# Reading an Interface, One Substitution at a Time

The target is a carboxymuconolactone decarboxylase-like domain-containing protein, and the binder is a small protein of 63 residues. Structures and binding outcomes alike are computed from predicted models; nothing here is measured.

Target sequence: MPARLPGDGHALGCRRPREGGTPMAVSKNYKKGSEIRGKLMGKAYADKMSATVYDDPMMKKFGDYAREAVFGMLWARPGLDLKTKALICVVSDTAQARWPELAIHLRFARNTGWTENELSEALMHMCGYVGLPAVREAMLTAKEVFAEMKHEAKGKKK

Starting binder sequence: SSRFERAARELRKALYLTTDPDRVRRAADEFFRQARRAGVDPADYGLSEEKVNAGIEILEEAR

In silico complex, binder last:
Amino acid sequence: MPARLPGDGHALGCRRPREGGTPMAVSKNYKKGSEIRGKLMGKAYADKMSATVYDDPMMKKFGDYAREAVFGMLWARPGLDLKTKALICVVSDTAQARWPELAIHLRFARNTGWTENELSEALMHMCGYVGLPAVREAMLTAKEVFAEMKHEAKGKKK
Amino acid sequence: SSRFERAARELRKALYLTTDPDRVRRAADEFFRQARRAGVDPADYGLSEEKVNAGIEILEEAR
Repeated sequence: MPARLPGDGHALGCRRPREGGTPMAVSKNYKKGSEIRGKLMGKAYADKMSATVYDDPMMKKFGDYAREAVFGMLWARPGLDLKTKALICVVSDTAQARWPELAIHLRFARNTGWTENELSEALMHMCGYVGLPAVREAMLTAKEVFAEMKHEAKGKKK
Repeated sequence: SSRFERAARELRKALYLTTDPDRVRRAADEFFRQARRAGVDPADYGLSEEKVNAGIEILEEAR
């Protein structure tokens, strides 16, 4: 009988990995988070992000965590409304120079009822606390988002 | 290289900024062109042609 290589675990028979598991039931927090995410983003935007940015195994686990924990647990907290939470995110992104994320959260802010004028005033107020260069970039980002959402409103299918 | 990196940033920016499928398509076309020139596989950036086209189709259907 030929000698086996050391460390071969096949002496007792091969154990194949199971076929991919049964689809996981979504948690209540995941379901609630998906609903809130859809309200904040709008359906078309949310579906595009799911199909592109979050449609690979590494990014899907990030997106699933965000749905459950961030949207389903944090945004779902009752003590502060969605409109105010959106402004907190706009301020945080500006202070941290996260311009792509700021574009997302400006959309949240518009979708939850902030006007363009109100958001521009919020950004102006930040000049005193984060400095003019950061606010300049945030205001330029806001101009892009506002123009984009106006364009979307005019081109909307019936 | 730097042209590819800029094109990748511009596609991500378009994905975050807009629901206009024409804007996404223009950024995507440049990204795929620069990927070919640089010998880079777009799928390594998580933005294969199939995925990006599916995103554009979603936006076109919502129009």

The starting design is three helices joined by loops. Near the end of helix 1, the binder's L15, Y16 and L17 lie against the target's helices: L15 on K48 and T52, Y16 on M49, P100 and I104, and L17 on E144, V145 and E148. K13 forms a salt bridge with the target's E144. In the loop that follows, T18 and T19 hydrogen-bond to E148 and E152, while D20 reaches H151 but sits close to E148, which carries the same charge. R23, on helix 2, pairs with E148. On helix 3, K51 meets D55 and D56, and I58 and L59 cover A44, D47 and K48.

## Step 1: Positions 51, 62 and 63

In the computational model, do K to D at position 51, A to L at position 62 and R to N at position 63 tighten or loosen the complex? In the starting design, K51 holds the target's D55 and D56, partly through a salt bridge. A62 only grazes A44, and R63 rests on K157.

They loosen it greatly, as predicted, and the starting design remains the working design. The model no longer settles on a reliable placement for the binder, so no new contacts can be read. A likely contributor is charge: D51 would face two acidic target residues where a lysine had been. The three substitutions came together, though, so their shares can't be separated.

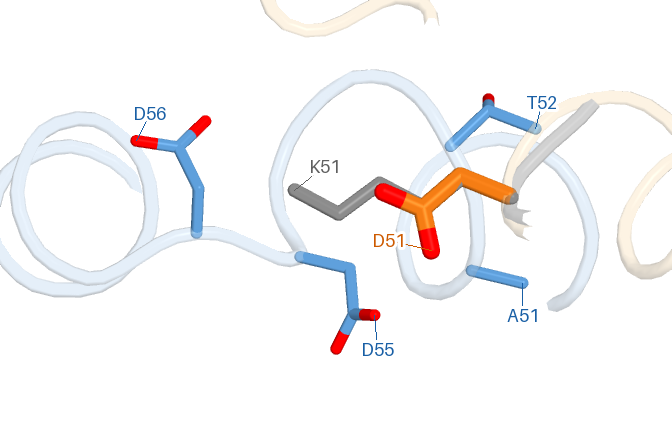
Close-up of K51D, laid onto the earlier design's pose, with the target's A51, T52, D55 and D56. Only one of the repeated predictions is pictured each time, with dashes for its possible hydrogen bonds; the description keeps to bonds found in a majority of the models.

## Step 2: Position 16

Is Y to N at position 16 tolerated without loss of affinity? Y16 lies on helix 1, its ring against the target's M49, P100 and I104, while its backbone hydrogen-bonds to Y45.

Yes, and predicted affinity improves by a large margin; N16 joins the working design. The backbone bond to Y45 stays. The smaller side chain gives up M49 but gains a hydrogen bond to the backbone of P100, and it still touches I104. The gain probably comes from that polar contact, which the tyrosine did not make.

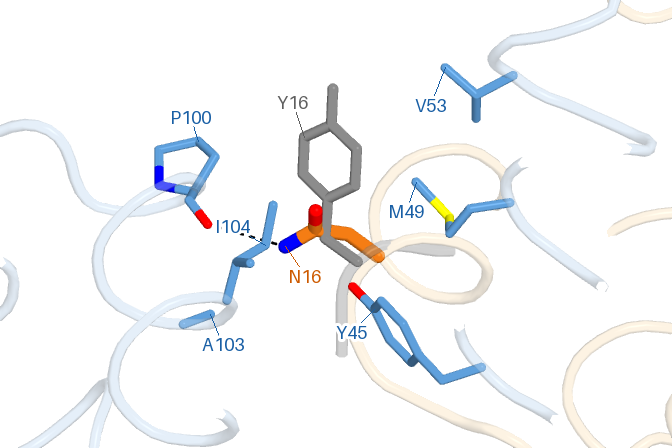
Close-up of Y16N with the target's Y45, M49, V53, P100, A103 and I104.

## Step 3: Positions 17, 18 and 19

Are L to H at position 17, T to K at position 18 and T to R at position 19 expected to increase the affinity of the binder for the target? L17 packs against V145 and E148. T18 hydrogen-bonds to K48 and E148, and T19 does the same with E148 and E152 while touching A44 and Y45.

No; a large decrease is expected, and the working design is unchanged. The binder's placement becomes unreliable. Extra positive charge beside E148 and E152 might have looked attractive, but it doesn't rescue this set. Losing the greasy leucine is one plausible cause among three changes.

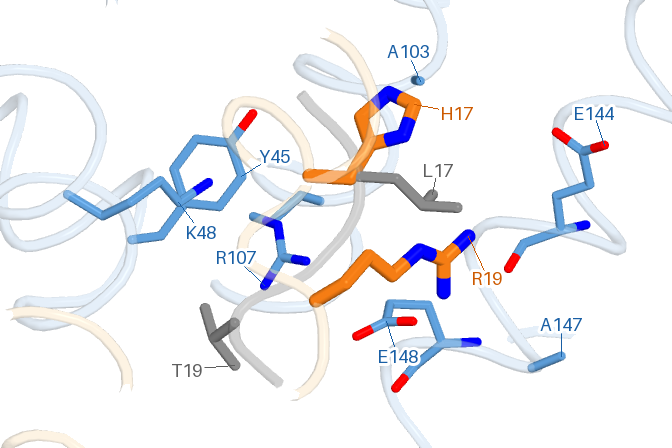
Close-up of T19R and L17H, laid onto the earlier design's pose, with the target's Y45, K48, A103, R107, E144, A147 and E148.

## Step 4: Position 54

In the computational model, does A to K at position 54 tighten or loosen the complex? A54 sits on helix 3 and has no lasting contact with the target.

Neither; the modelled complex is about as good as before, and the working design keeps A54. The new lysine only brushes the target's A51, while T19 loses its touch on A44. A side chain with so little to hold probably has little to contribute.

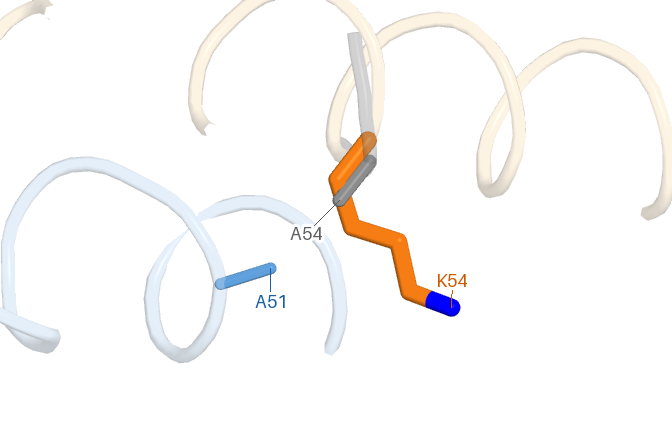
Close-up of A54K with the target's A51.

## Step 5: Positions 18, 20 and 51

Are T to I at position 18, D to F at position 20 and K to M at position 51 tolerated without loss of affinity? T18 hydrogen-bonds to K48 and E148, D20 to H151, and K51 forms a salt bridge with D55.

No, much of the predicted affinity is lost, and the working design stands. Again the model can't place the binder dependably. All three replacements are greasy, and none can form the hydrogen bonds or the salt bridge that the old side chains made. That is a reasonable explanation for the set, not for any one member.

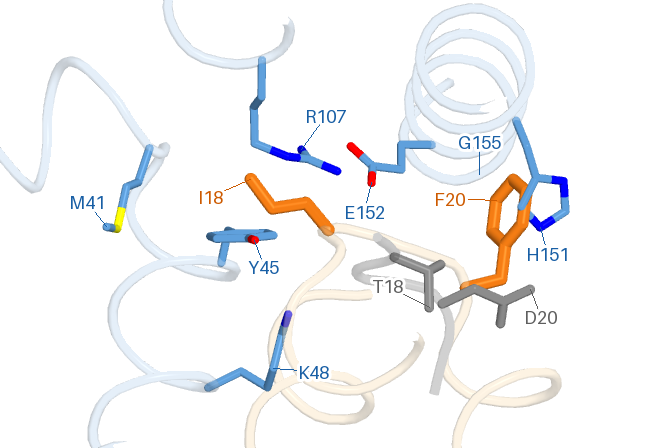
Close-up of T18I and D20F, laid onto the earlier design's pose, with the target's M41, Y45, K48, R107, H151, E152 and G155.

## Step 6: Position 23

Is R to Y at position 23 expected to increase the affinity of the binder for the target? R23, on helix 2, forms a salt bridge with the target's E148.

No; a large decrease is expected, so R23 stays. The binder keeps its place, and Y23 still lies against E148, but an uncharged ring can't replace the salt bridge. In this version of the design, that loss is the likely cause.

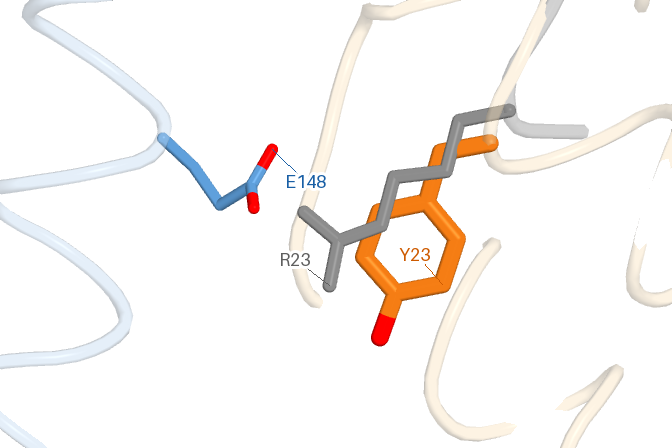
Close-up of R23Y with the target's E148.

## Step 7: Position 16 again

In the computational model, does N to R at position 16 tighten or loosen the complex? N16 hydrogen-bonds through its side chain to the backbone of P100 and touches I104.

It loosens the complex greatly, and N16 is kept. R16 packs on P100 and I104, and its backbone still bonds to Y45, but the side-chain hydrogen bond to P100 is gone. Even new contacts elsewhere, from K51 to D56 and from I58 to K48, don't compensate. Tyrosine also lacked that bond and also fared worse than asparagine, so the bond probably matters more here than bulk.

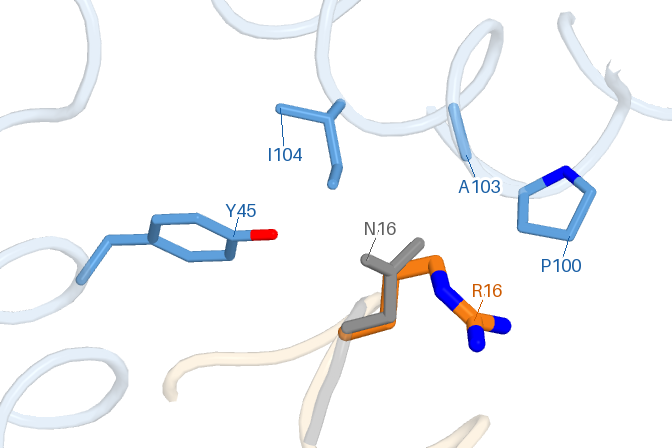
Close-up of N16R with the target's Y45, P100, A103 and I104.

## Step 8: Positions 8, 24 and 54

Are A to E at position 8, V to L at position 24 and A to K at position 54 tolerated without loss of affinity? None of the three old residues has a steady contact with the target.

Yes, and predicted affinity improves; all three enter the working design. Yet the contacts don't explain why. E8 touches nothing on the target, L24 just reaches K48, and K54 just reaches A51. K51 gains T52, while L15 and T19 each give up some contact. K54 made little difference alone, but that doesn't reveal which partner helps, or whether the combination does.

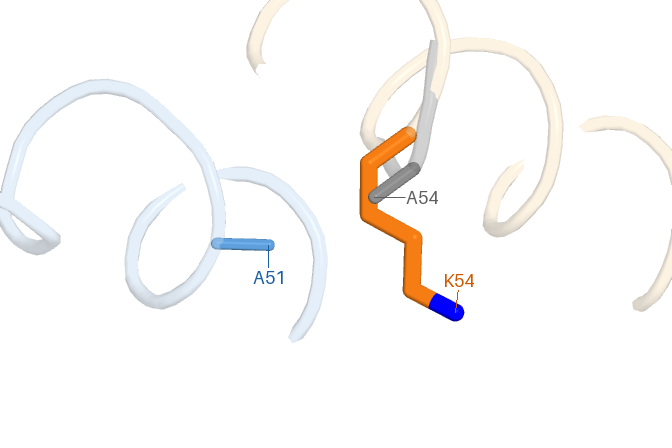
Close-up of A54K with the target's A51.

## Step 9: Position 17

Is L to A at position 17 expected to increase the affinity of the binder for the target? L17 packs on E144, V145 and E148, and its backbone hydrogen-bonds to R107.

No; a large decrease is expected, and L17 remains. A17 keeps the backbone bond but loses all the packing. With a single substitution, the inference is fairly direct: the leucine's greasy bulk matters, and the backbone bond can't stand in for it.

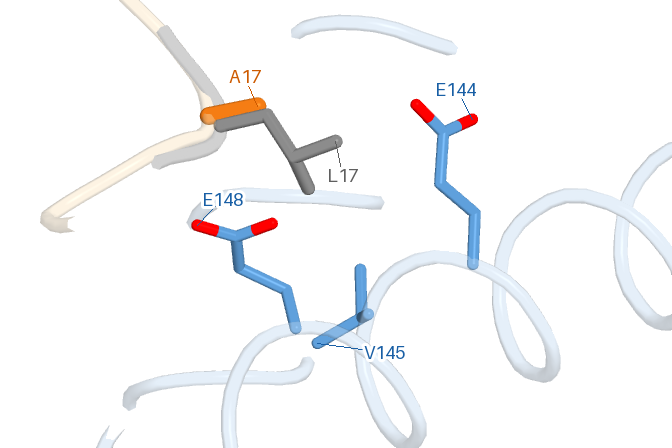
Close-up of L17A with the target's E144, V145 and E148.

## Step 10: Position 17, with charge

In the computational model, does L to K at position 17 tighten or loosen the complex? The same leucine is replaced, this time by a long side chain whose positive charge might seem to suit E144 and E148.

It loosens the complex greatly, and the working design does not change. The binder's placement is no longer dependable. Length and opposite charge apparently don't replace a greasy side chain at this spot.

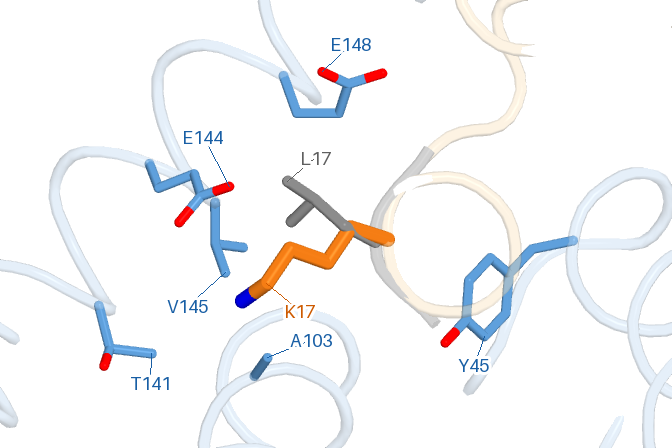
Close-up of L17K with the target's Y45, A103, T141, E144, V145 and E148.

## Step 11: Position 59

Is L to K at position 59 tolerated without loss of affinity? L59, on helix 3, packs on the target's A44 and K48.

No, predicted affinity falls sharply, and L59 stays. The model loses its grip on where the binder sits. Lysine would bring a positive charge towards K48, which is also positive, and would give up greasy cover over A44; either could plausibly hurt.

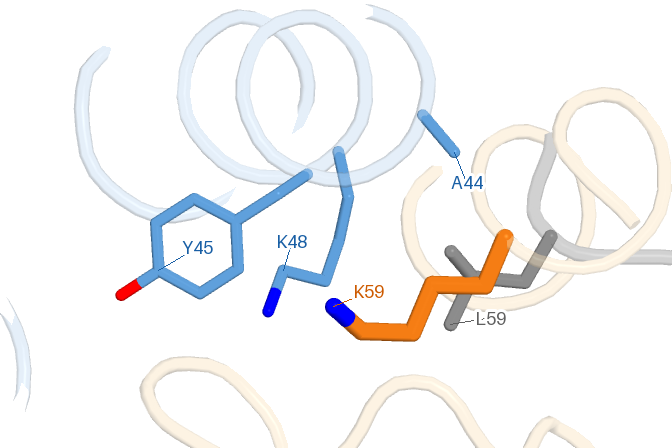
Close-up of L59K, laid onto the earlier design's pose, with the target's A44, Y45 and K48.

## Step 12: Position 24

Is L to W at position 24 expected to increase the affinity of the binder for the target? L24, on helix 2, makes only slight contact with K48.

No; a decrease is expected, though not among the largest, and L24 is retained. This is instructive, because W24 packs on both K48 and T52, and T18 and T19 gain contacts too. Against that, L15 loses T52. The bulky ring may disturb its neighbor, but the contacts alone don't settle the matter.

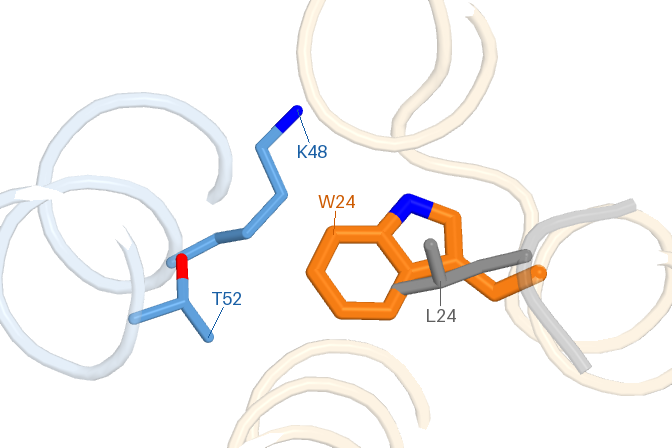
Close-up of L24W with the target's K48 and T52.

## Step 13: Positions 17, 20 and 51

In the computational model, do L to Q at position 17, D to Y at position 20 and K to L at position 51 tighten or loosen the complex? L17 packs on E144, V145 and E148, D20 hydrogen-bonds to H151, and K51 pairs with D56 while touching T52 and D55.

They loosen it greatly, and none is carried forward. No dependable placement survives. Polar glutamine is a poor match for leucine's packing, and leucine can't form lysine's salt bridge, but the set doesn't show which loss weighs most.

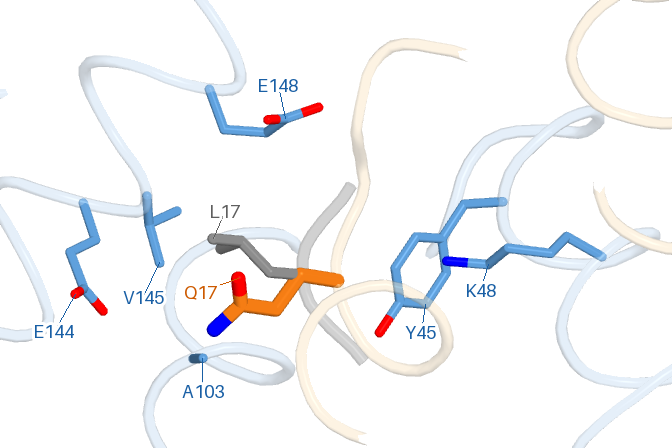
Close-up of L17Q, laid onto the earlier design's pose, with the target's Y45, K48, A103, E144, V145 and E148.

## Step 14: Positions 23, 33 and 46

Are R to Y at position 23, R to A at position 33 and G to S at position 46 tolerated without loss of affinity? R23 holds E148 by a salt bridge; R33 and G46 have no steady contact with the target.

Yes, and predicted affinity improves; all three join the working design. Y23 now only grazes E148, A33 touches nothing, and S46 hydrogen-bonds to D56. That new bond may help offset the lost salt bridge. Y23 did badly alone in an earlier design, so its effect seems to depend on its surroundings, and no single substitution earns the credit.

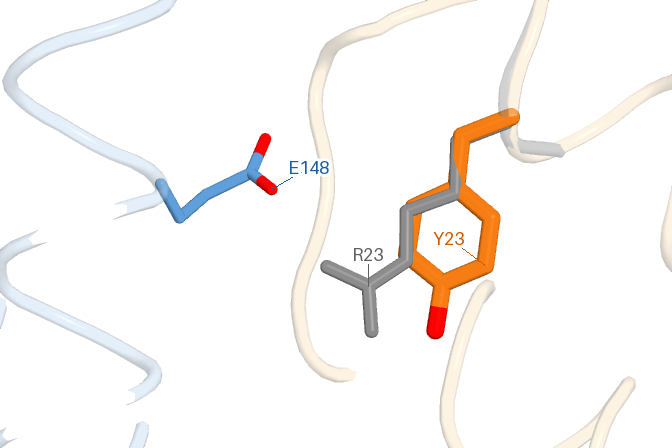
Close-up of R23Y with the target's E148.

## Step 15: Positions 51, 54 and 55

Are K to Y at position 51, K to R at position 54 and G to A at position 55 expected to increase the affinity of the binder for the target? K51 packs on T52 and D55 and hydrogen-bonds to the backbone of D55. K54 grazes A51, and G55 grazes K48 and T52.

No; a large decrease is expected, and the working design is left alone. The binder's placement is lost. Tyrosine gives up lysine's positive charge near D55 and D56, a plausible cause, though the other two changes can't be excluded.

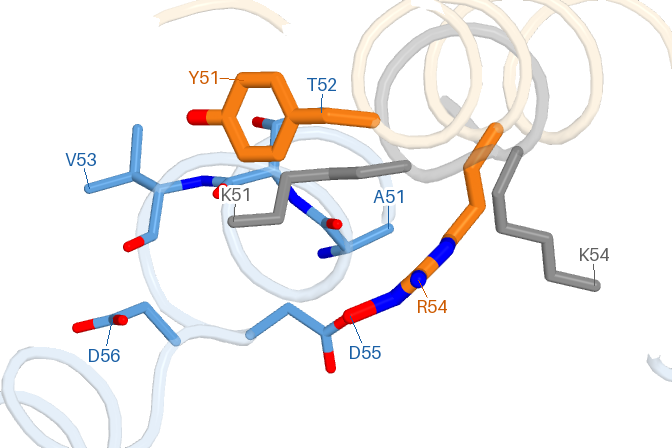
Close-up of K51Y and K54R with the target's A51, T52, V53, D55 and D56.

## Step 16: Position 58

In the computational model, does I to R at position 58 tighten or loosen the complex? I58, on helix 3, packs on the target's D47 and K48.

It loosens the complex greatly, and I58 stays. The model can't place the variant reliably. Arginine could in principle attract D47, but it would also repel K48, and it gives up isoleucine's compact, greasy surface.

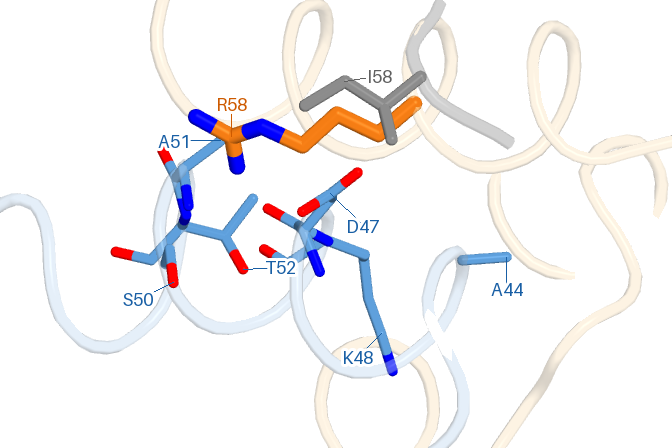
Close-up of I58R, laid onto the earlier design's pose, with the target's A44, D47, K48, S50, A51 and T52.

## What this target wants from a binder

The overall best is the working design from step 14, predicted to bind far better than the starting design. It carries E8, N16, Y23, L24, A33, S46 and K54.

Final binder sequence: SSRFERAERELRKALNLTTDPDYLRRAADEFFAQARRAGVDPADYSLSEEKVNKGIEILEEAR

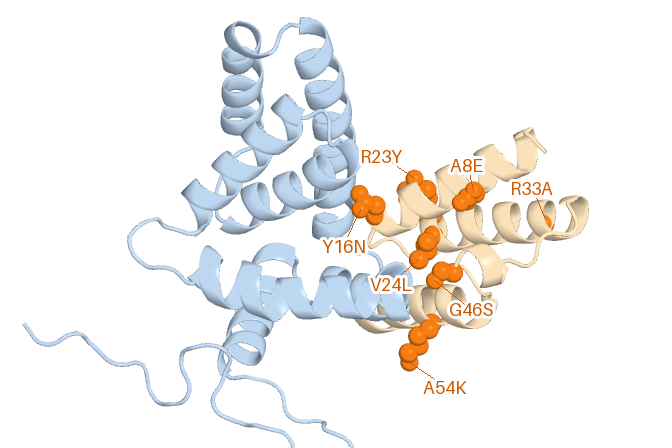
The whole final complex, with the target in pale blue, the binder in pale orange and the side chains that differ from the start as orange spheres.

The predictions favor greasy side chains at three binder positions. L17 is the best supported: alanine and lysine each fail there alone, and histidine and glutamine fail in company. I58 and L59 each lose badly to a single charged replacement.

Position 16 favors a small polar side chain that can bond to the backbone of P100; tyrosine and arginine both do worse. Position 51 favors lysine, facing D55 and D56. Aspartate, methionine, leucine and tyrosine all appear in failed sets, but never alone, so the case is strong rather than proven. T18, T19 and D20 are best left polar, with the same reservation.

Position 23 depends on context: losing arginine is costly alone, yet accepted alongside A33 and S46. At position 24, leucine is preferred to tryptophan, a reminder that more contact is not always better.

What to avoid, then, is charge in the greasy patches, acid or grease in place of K51, and bulk added merely to touch more of the target.